A binder for this site on an AsnC family transcriptional regulator from Micrococcaceae had to cover a small hydrophobic patch ringed by serines, an asparagine and glutamates. Burying nonpolar surface is favorable, but the polar groups around it lose their water too, and need new hydrogen bonds or opposite charges in return. All structures and binding effects described here were computed rather than measured.

Target sequence: MADVTRDTRRSPQDLRPGPELDELDRRLLALLRENARMTNQALSEALGVAPSTCLARMKNLQRTGVIRRFTVEVEPRAIGRSIEALISVRLRPGARHLMSAFGEGLRSVPEVSQFFFLAGADDFLIHVTARDTDHIRQFVLEHLSSNQAVAATQTSLVFEHVQGSVEP

Starting binder: SEEEKEEAREDLKHVIEYMFESLRKGFPNSARNYAIGIARKAKEYGISEEEVLKLAKEVLKEMEEEERRQ

Predicted starting complex, target first:
């Protein structure tokens, strides 16, 4: 029997360059959304892949920034922060070039859970948690109003914060 | 790039100024947070401690001169 013509098929290594999500990555993310404490073994079994494949995928998602971090949500009232507020900040006209420098002072402030650089009428939106309204007032004075670049602030007390669903 | 470093130096002078303003106005926590930001930005752009000190001296001198004119 003569040598059979070699069957050439597409390699499973037909990889796309760049940070793209394939179906395996999407399923991995979905499992982690349901339970971020799943072991690599449990993840690999649920995905139907070898544990080494699952680990490599996990590490790649973290390295490329698709998974930004693993963390925990903490109830603010359980740590003495009963007041939640959104503070909008407007810088003086022509002071937009100072946004980065002003933001440096906010990055390490314990009361600040997150803040946003904005386009439009306001320049920042700052999410804070605090003990009480006096604490909010002192935060605004010390970190916002005291800076000469700030033209105005507006504080909105938060009655309820609802986290939405996000799917890949 | 040298252009990115120069932009970072200018931005860093503004952060330094805010740190000094916070101290002058009696807000040491704000000043500390700006100081942390100075260190972070300097490290990010490869700006040496010696250069940061030079910038800080320039900012302080400029602020003192501005004060005297008032």
């Amino acid at each position: 029997m003569a040598d059979v013509t070699r069957d050439t098929r597409r390699s499973p290594q037909d990889l796309r360059p760049g940070p793209e999500l394939d179906e395996l990555d999407r399923r991995l993310l979905a499992l982690l959304r349901e339970n971020a404490r799943m072991t690599n073994q449990a993840l690999s079994e649920a995905l139907g892949v070898a544990p080494s494949t699952c680990l490599a995928r996990m590490k790649n998602l973290q390295r490329t920034g698709v998974i930004r971090r693993f963390t925990v949500e903490v109830e603010p009232r359980a740590i003495g922060r009963s007041i939640e507020a959104l503070i909008s900040v407007r810088l003086r006209p022509g002071a937009r070039h100072l946004m980065s420098a002003f933001g440096e002072g906010l990055r390490s402030v314990p009361e600040v859970s997150q803040f946003f650089f904005l386009a439009g009428a306001d320049d920042f939106l700052i999410h804070v948690t605090a003990r009480d309204t006096d604490h909010i007032r002192q935060f605004v004075l010390e970190h916002l109003s005291s800076n000469q670049a700030v033209a105005a602030t507006q504080t909105s007390l938060v009655f309820e914060h609802v986290q939405g669903s996000v799917e890949p | 790039s040298e252009e990115e470093k120069e932009e970072a130096r200018e931005d860093l002078k503004h952060v330094i100024e805010y740190m000094f303003e916070s101290l002058r106005k009696g807000f040491p926590n704000s000043a500390r947070n700006y100081a942390i930001g100075i260190a972070r930005k300097a490290k990010e752009y490869g700006i040496s401690e010696e250069e940061v000190l030079k910038l800080a001296k320039e900012v302080l001198k400029e602020m003192e001169e501005e004060e005297r004119r008032q």

The binder, 70 residues long, met the site with two helices and the loop between them. All mutations were in the binder, and residues numbered above 70 belong to the target. The starting sequence served as the initial working design.

The first variant changed Y to T at position 18, K to T at 25 and K to N at 41. In the first helix, Y18 had rested against A101, F102 and N147, and K25 had hydrogen-bonded to the S146 backbone. In the second, K41 had formed a salt bridge with E104. Computed binding fell sharply, and no reliable pose emerged. Threonine was probably too short to replace the ring, though any of the mutations could have contributed.

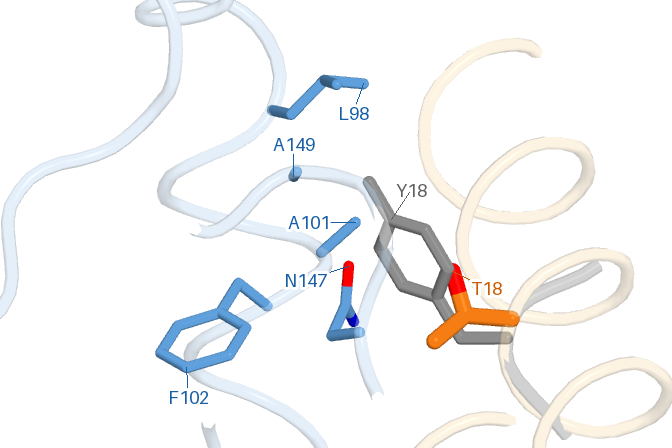
Y to T at position 18 near A101, F102 and N147, overlaid on the working design's pose, with the old side chain gray, the new one orange and target residues blue. Only one of the repeated predictions is pictured each time, with dashes for its possible hydrogen bonds; the discussion ignores those that don't recur across predictions.

The second variant combined D to N at position 11, E to Q at 21, N to Y at 33 and R to H at 40. D11 had hydrogen-bonded to S100, E21 had grazed Q148, N33 had lain against G105, S108 and V109, and R40 had paired with E104. It ranked far lower, with no dependable placement. Glycine lets a neighboring helix approach closely, so tyrosine may have lacked room opposite G105.

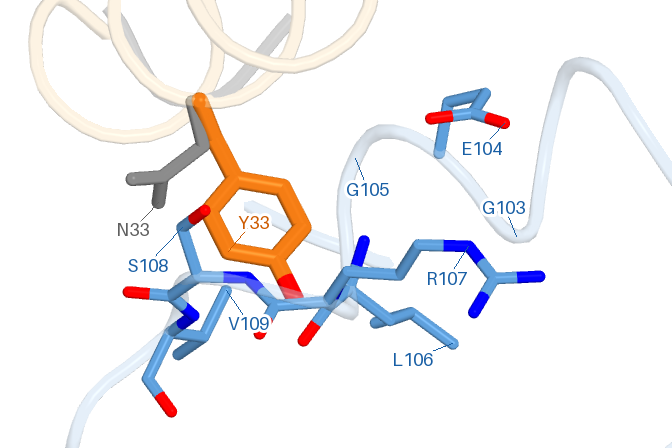
N to Y at position 33, overlaid near G105, S108 and V109.

Next came Y to R at position 18, K to L at 25 and N to E at 33, at the contacts with F102, S146 and G105, respectively. These were predicted to destabilize the complex greatly and left its geometry uncertain. Burying new charges was plausibly costly, and a leucine side chain cannot donate a hydrogen bond.

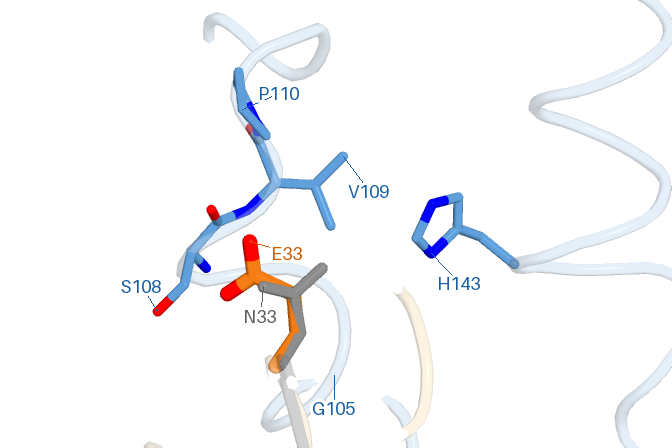
N to E at position 33, overlaid near G105, S108 and V109.

The fourth variant carried D to G at position 11, Y to W at 18, S to Q at 30 and R to K at 40. The original residues had touched S100, F102, E142 and E104, in that order. The set was predicted to be very harmful, and the binder found no clear pose. Glycine may have loosened the first helix, or the larger tryptophan and glutamine may have crowded the interface.

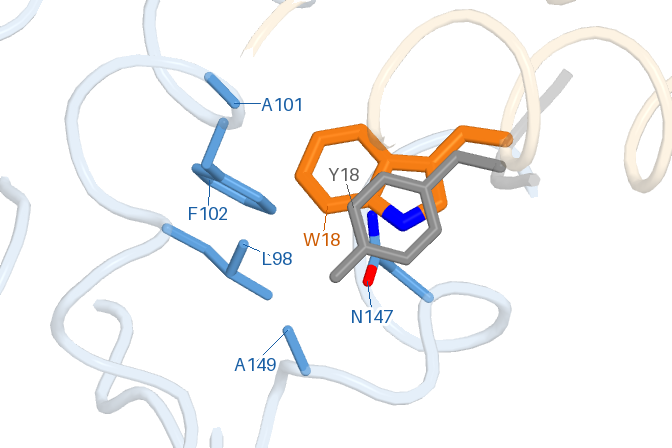
Y to W at position 18, beside L98, A101 and F102.

Another variant changed H to F at position 14, E to Q at 21, Y to T at 34 and R to D at 40. H14 had touched L98, E21 had skimmed Q148, Y34 had covered E104 and G105 while hydrogen-bonding to N147, and R40 had bridged to E104. Computed binding went down steeply, leaving no trustworthy contacts. Threonine probably could not reach N147, and aspartate could have repelled E104.

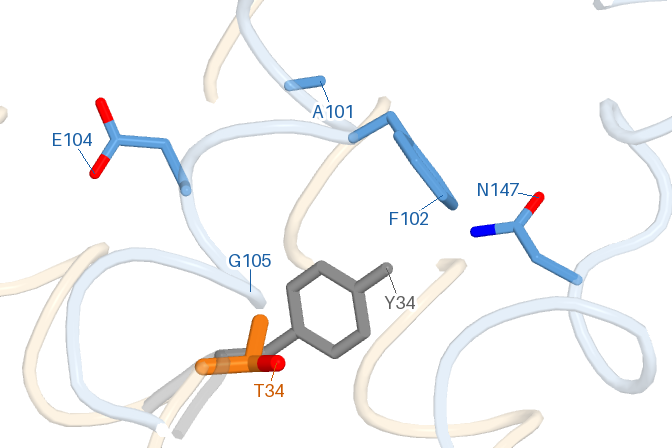
Y to T at position 34, overlaid near E104, G105 and N147.

The sixth variant made H to E at position 14, Y to F at 18 and N to F at 33, residues that had faced L98, F102 and G105, respectively. It ranked far lower and could not be placed reliably. A charge beside leucine or a ring against glycine might have been responsible, but the individual effects could not be separated.

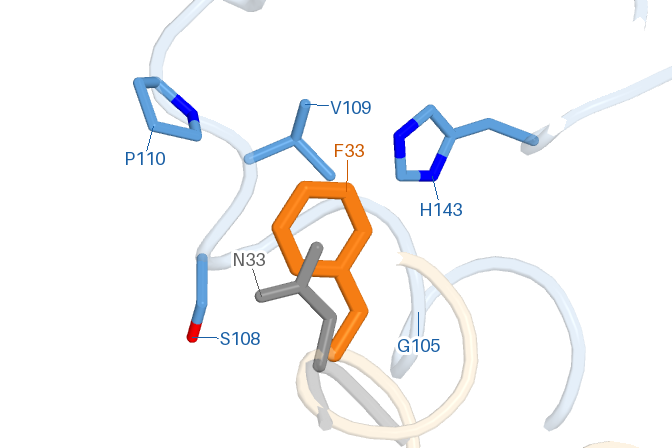
N to F at position 33, overlaid near G105, S108 and V109.

The seventh changed D to L at position 11, K to Q at 25, N to D at 29 and R to E at 40. These had made polar contacts with S100, S146, E142 and E104, with N29 using its backbone. The mutations were predicted to be strongly destabilizing, and no convincing pose remained. Repulsion between the new acids and the target's glutamates was a likely contributor.

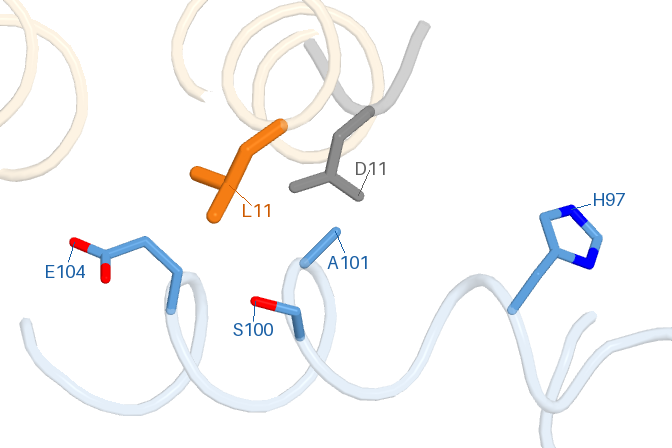
D to L at position 11, beside S100, A101 and E104.

The eighth variant brought together H to E at position 14, E to R at 21, K to D at 25 and F to I at 27. The first three had met L98, Q148 (lightly) and S146, while F27 in the loop had leaned on L141, E142 and S146. Computed binding dropped heavily, with the pose unresolved. Isoleucine perhaps covered less than the ring, and aspartate was poorly suited to replace lysine as a hydrogen bond donor.

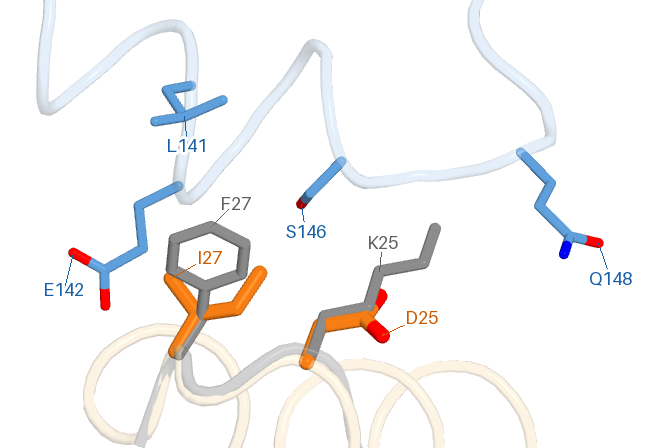
F to I at position 27 and K to D at 25, overlaid near L141, E142 and S146.

Then came D to Y at position 11, N to Y at 33 and I to T at 36. D11 had bonded to S100, and both N33 and I36 had touched S108. This variant ranked far lower and gave no credible arrangement. Bulk at position 33 may again have held the second helix away from the target.

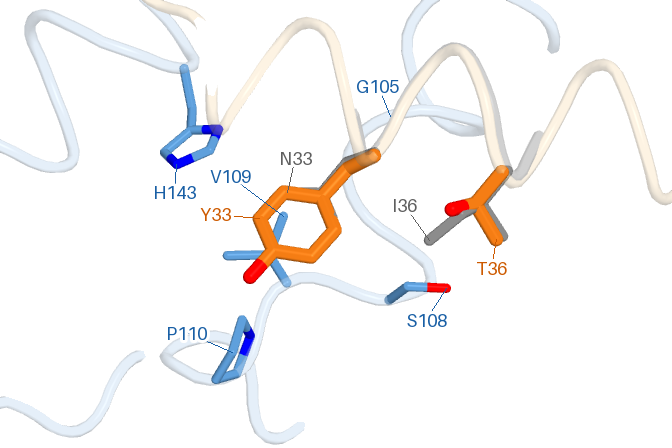
N to Y at position 33 and I to T at 36, beside G105, S108 and V109.

The tenth variant changed K to Q at position 25, F to N at 27 and R to M at 40, whose partners had included S146, L141 and E104, respectively. It was predicted to be severely harmful, and its contacts could not be assigned. Losing the loop's ring together with a positive charge probably weakened both ends of the modelled interface.

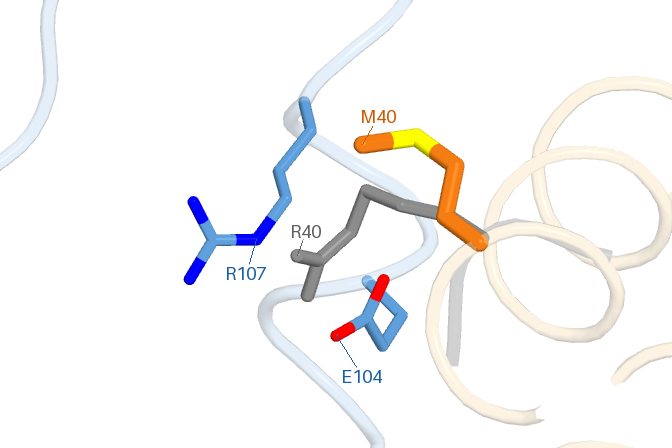
R to M at position 40, overlaid near E104 and R107.

The eleventh made F to Y at position 27, N to S at 29 and N to F at 33. F27 and N29 had both engaged E142, and N33 had sat over G105. Computed binding went far down, without a settled pose. Crowding at position 33 would fit the earlier variants, although the other mutations could not be cleared.

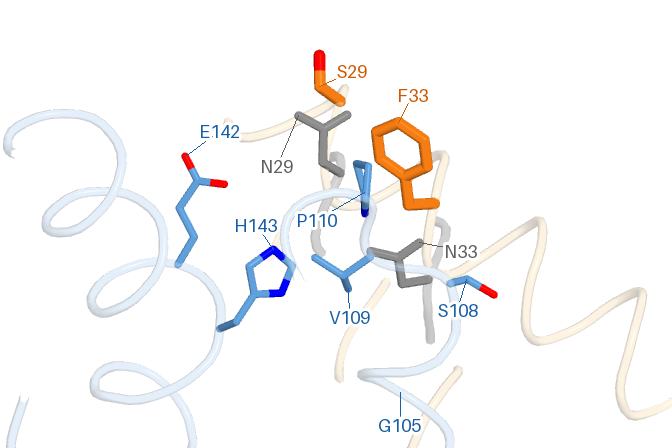
N to F at position 33 and N to S at 29, beside G105, S108 and E142.

The twelfth variant changed Y to L at position 18, N to V at 33 and K to Y at 41, which had contacted F102, G105 and E104, respectively. A large destabilization was predicted, and the binder's placement was uncertain. Tyrosine could not preserve the salt bridge, and branched valine may have suited the helix poorly.

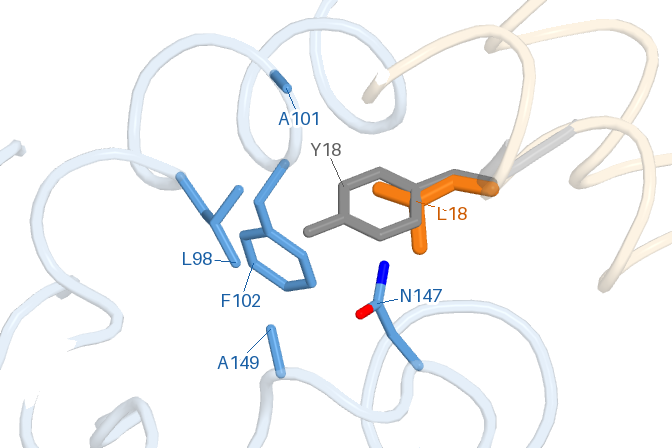
Y to L at position 18, overlaid near A101, F102 and N147.

The thirteenth combined D to Y at position 11, E to Q at 21 and R to K at 40. D11 had met S100 and A101, E21 had brushed Q148, and R40 had paired with E104 beside the like-charged R107. The variant ranked lower, though it kept a defined pose. Y11 lay on S100 and A101 and hydrogen-bonded to E104 and the S100 backbone, while Q21 stayed peripheral. K40 only grazed S108, and the unchanged K41 also lost its salt bridge. Leaving E104 without a positive partner may have outweighed the new contacts.

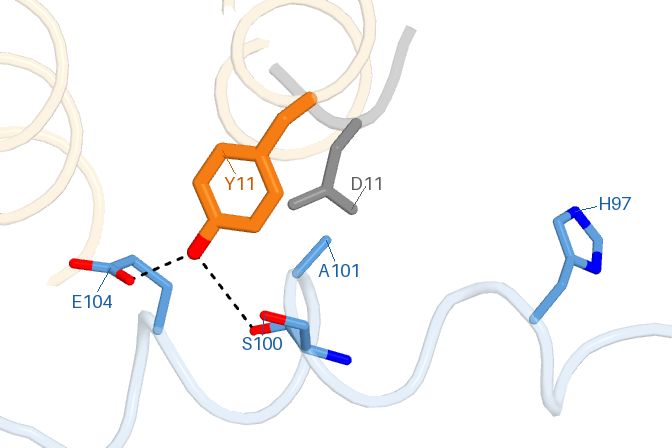
D to Y at position 11, beside S100, A101 and E104.

The fourteenth variant made D to S at position 11, Y to L at 18 and S to T at 30, at the contacts with S100, F102 and E142. Computed binding fell greatly, and no reliable complex was modelled. Leucine, though hydrophobic, may have been a poor substitute for a flat ring.

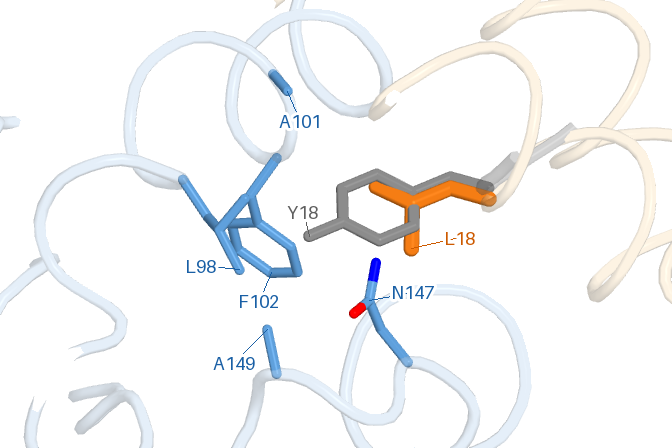
Y to L at position 18, overlaid near L98, A101 and F102.

The fifteenth, still built on the starting sequence, changed D to H at position 11, Y to F at 18 and F to Y at 27. D11 had bonded to S100, Y18 had covered A101, F102 and N147, and F27 had rested on L141, E142 and S146. It ranked far higher and became the working design.

H11 lay against S100 and A101 without the old hydrogen bond, and Y27 kept the loop's contacts. F18 retained its neighbors and added L98 and A149. Elsewhere Y34 reached F102, while K41 lost its salt bridge. Removing the hydroxyl at position 18 plausibly let the ring settle further into the nonpolar patch. No mutation could be credited alone, however, and both F18 and Y27 had appeared in much lower-ranked variants that also carried F33.

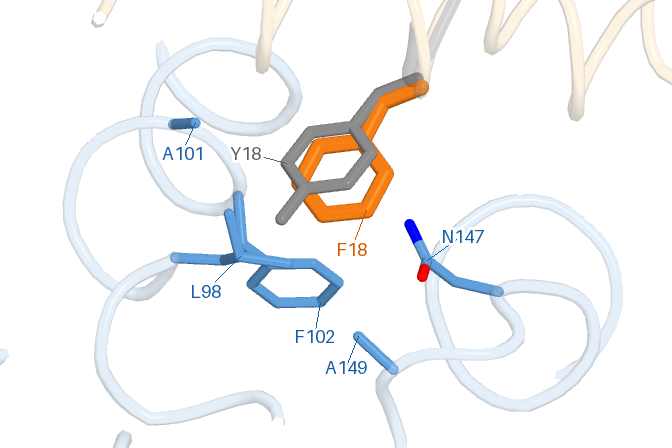
Y to F at position 18 near L98, F102 and A149, with the earlier binder overlaid on the variant's pose.

On this background, the sixteenth variant changed E to Q at position 21, K to Q at 25, R to K at 40 and K to R at 41. E21 had touched Q148, K25 had bonded to the S146 backbone, R40 had paired with E104, and K41 had hardly reached it. The set was predicted to stabilize the complex, and all four mutations entered the working design.

Q25 preserved the backbone hydrogen bond, Q21 skimmed N147 and Q148, and K40 merely brushed the target's R6. R41 now formed the salt bridge to E104, despite lying near R107. Q21 and K40 had also been in the thirteenth variant, where E104 went unpaired, which suggested that the bridge mattered more than which position supplied it.

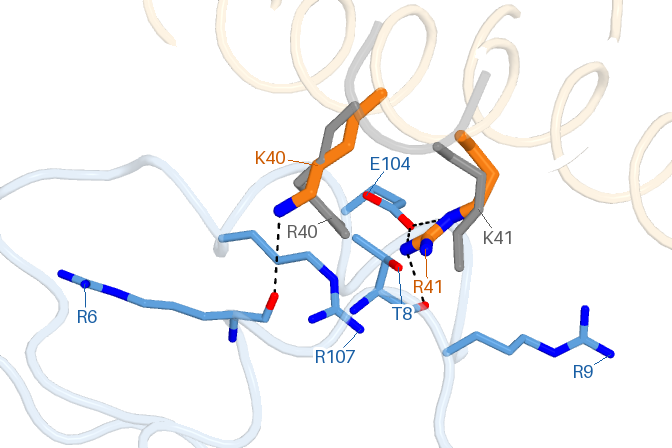
R to K at position 40 and K to R at 41, beside the target's R6, E104 and R107.

The seventeenth variant changed F to Y at position 18, Y to F at 27, N to F at 29 and E to D at 44. F18 had occupied the patch around F102, Y27 had lain on L141, E142 and S146, N29 had grazed E142, and E44 had made no lasting contact. Computed binding went down sharply, with no dependable pose, and the mutations were dropped. The restored hydroxyl at position 18 may have contributed. Yet the starting design had held a pose with Y18 and F27, so those reversals did not readily explain the whole loss.

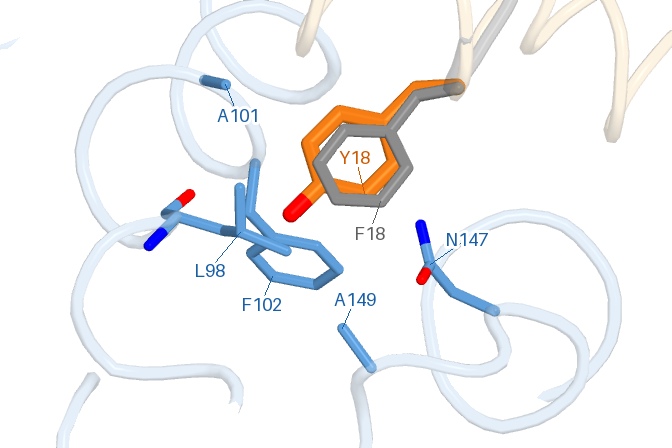
F to Y at position 18, overlaid near L98, F102 and A149.

The best design overall was the sixteenth variant, which carried H11, F18, Q21, Q25, Y27, K40 and R41. It ranked far higher than the start and had a confidently predicted interface.

Final binder: SEEEKEEAREHLKHVIEFMFQSLRQGYPNSARNYAIGIAKRAKEYGISEEEVLKLAKEVLKEMEEEERRQ

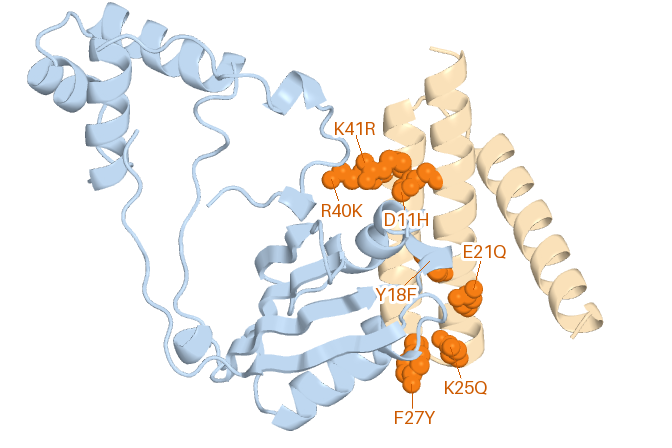
The final complex, with the target pale blue, the binder pale orange and side chains that differ from the start as orange spheres.

The predictions favored a binder built around three aromatic rings: F18 on the patch formed by L98, A101, F102 and A149, Y34 over F102 and G105 with a hydrogen bond to N147, and Y27 against L141, E142 and S146. Around them they favored a positive partner for E104, here R41, and a hydrogen bond donor such as Q25 for the S146 backbone. In the final model, H11 also hydrogen-bonded to E104, H14 and V15 covered L98 and A101, I36 touched S108, and the binder's Y45 bonded to the target's R9. Compact S30 and N33 sat against E142 and G105.

The predictions disfavored nonaromatic residues at positions 18, 27 and 34, an acid at 40, an unpaired E104, and every replacement tried for N33, most of them bulky rings. Because each variant changed several residues at once, these preferences remained inferences from combinations.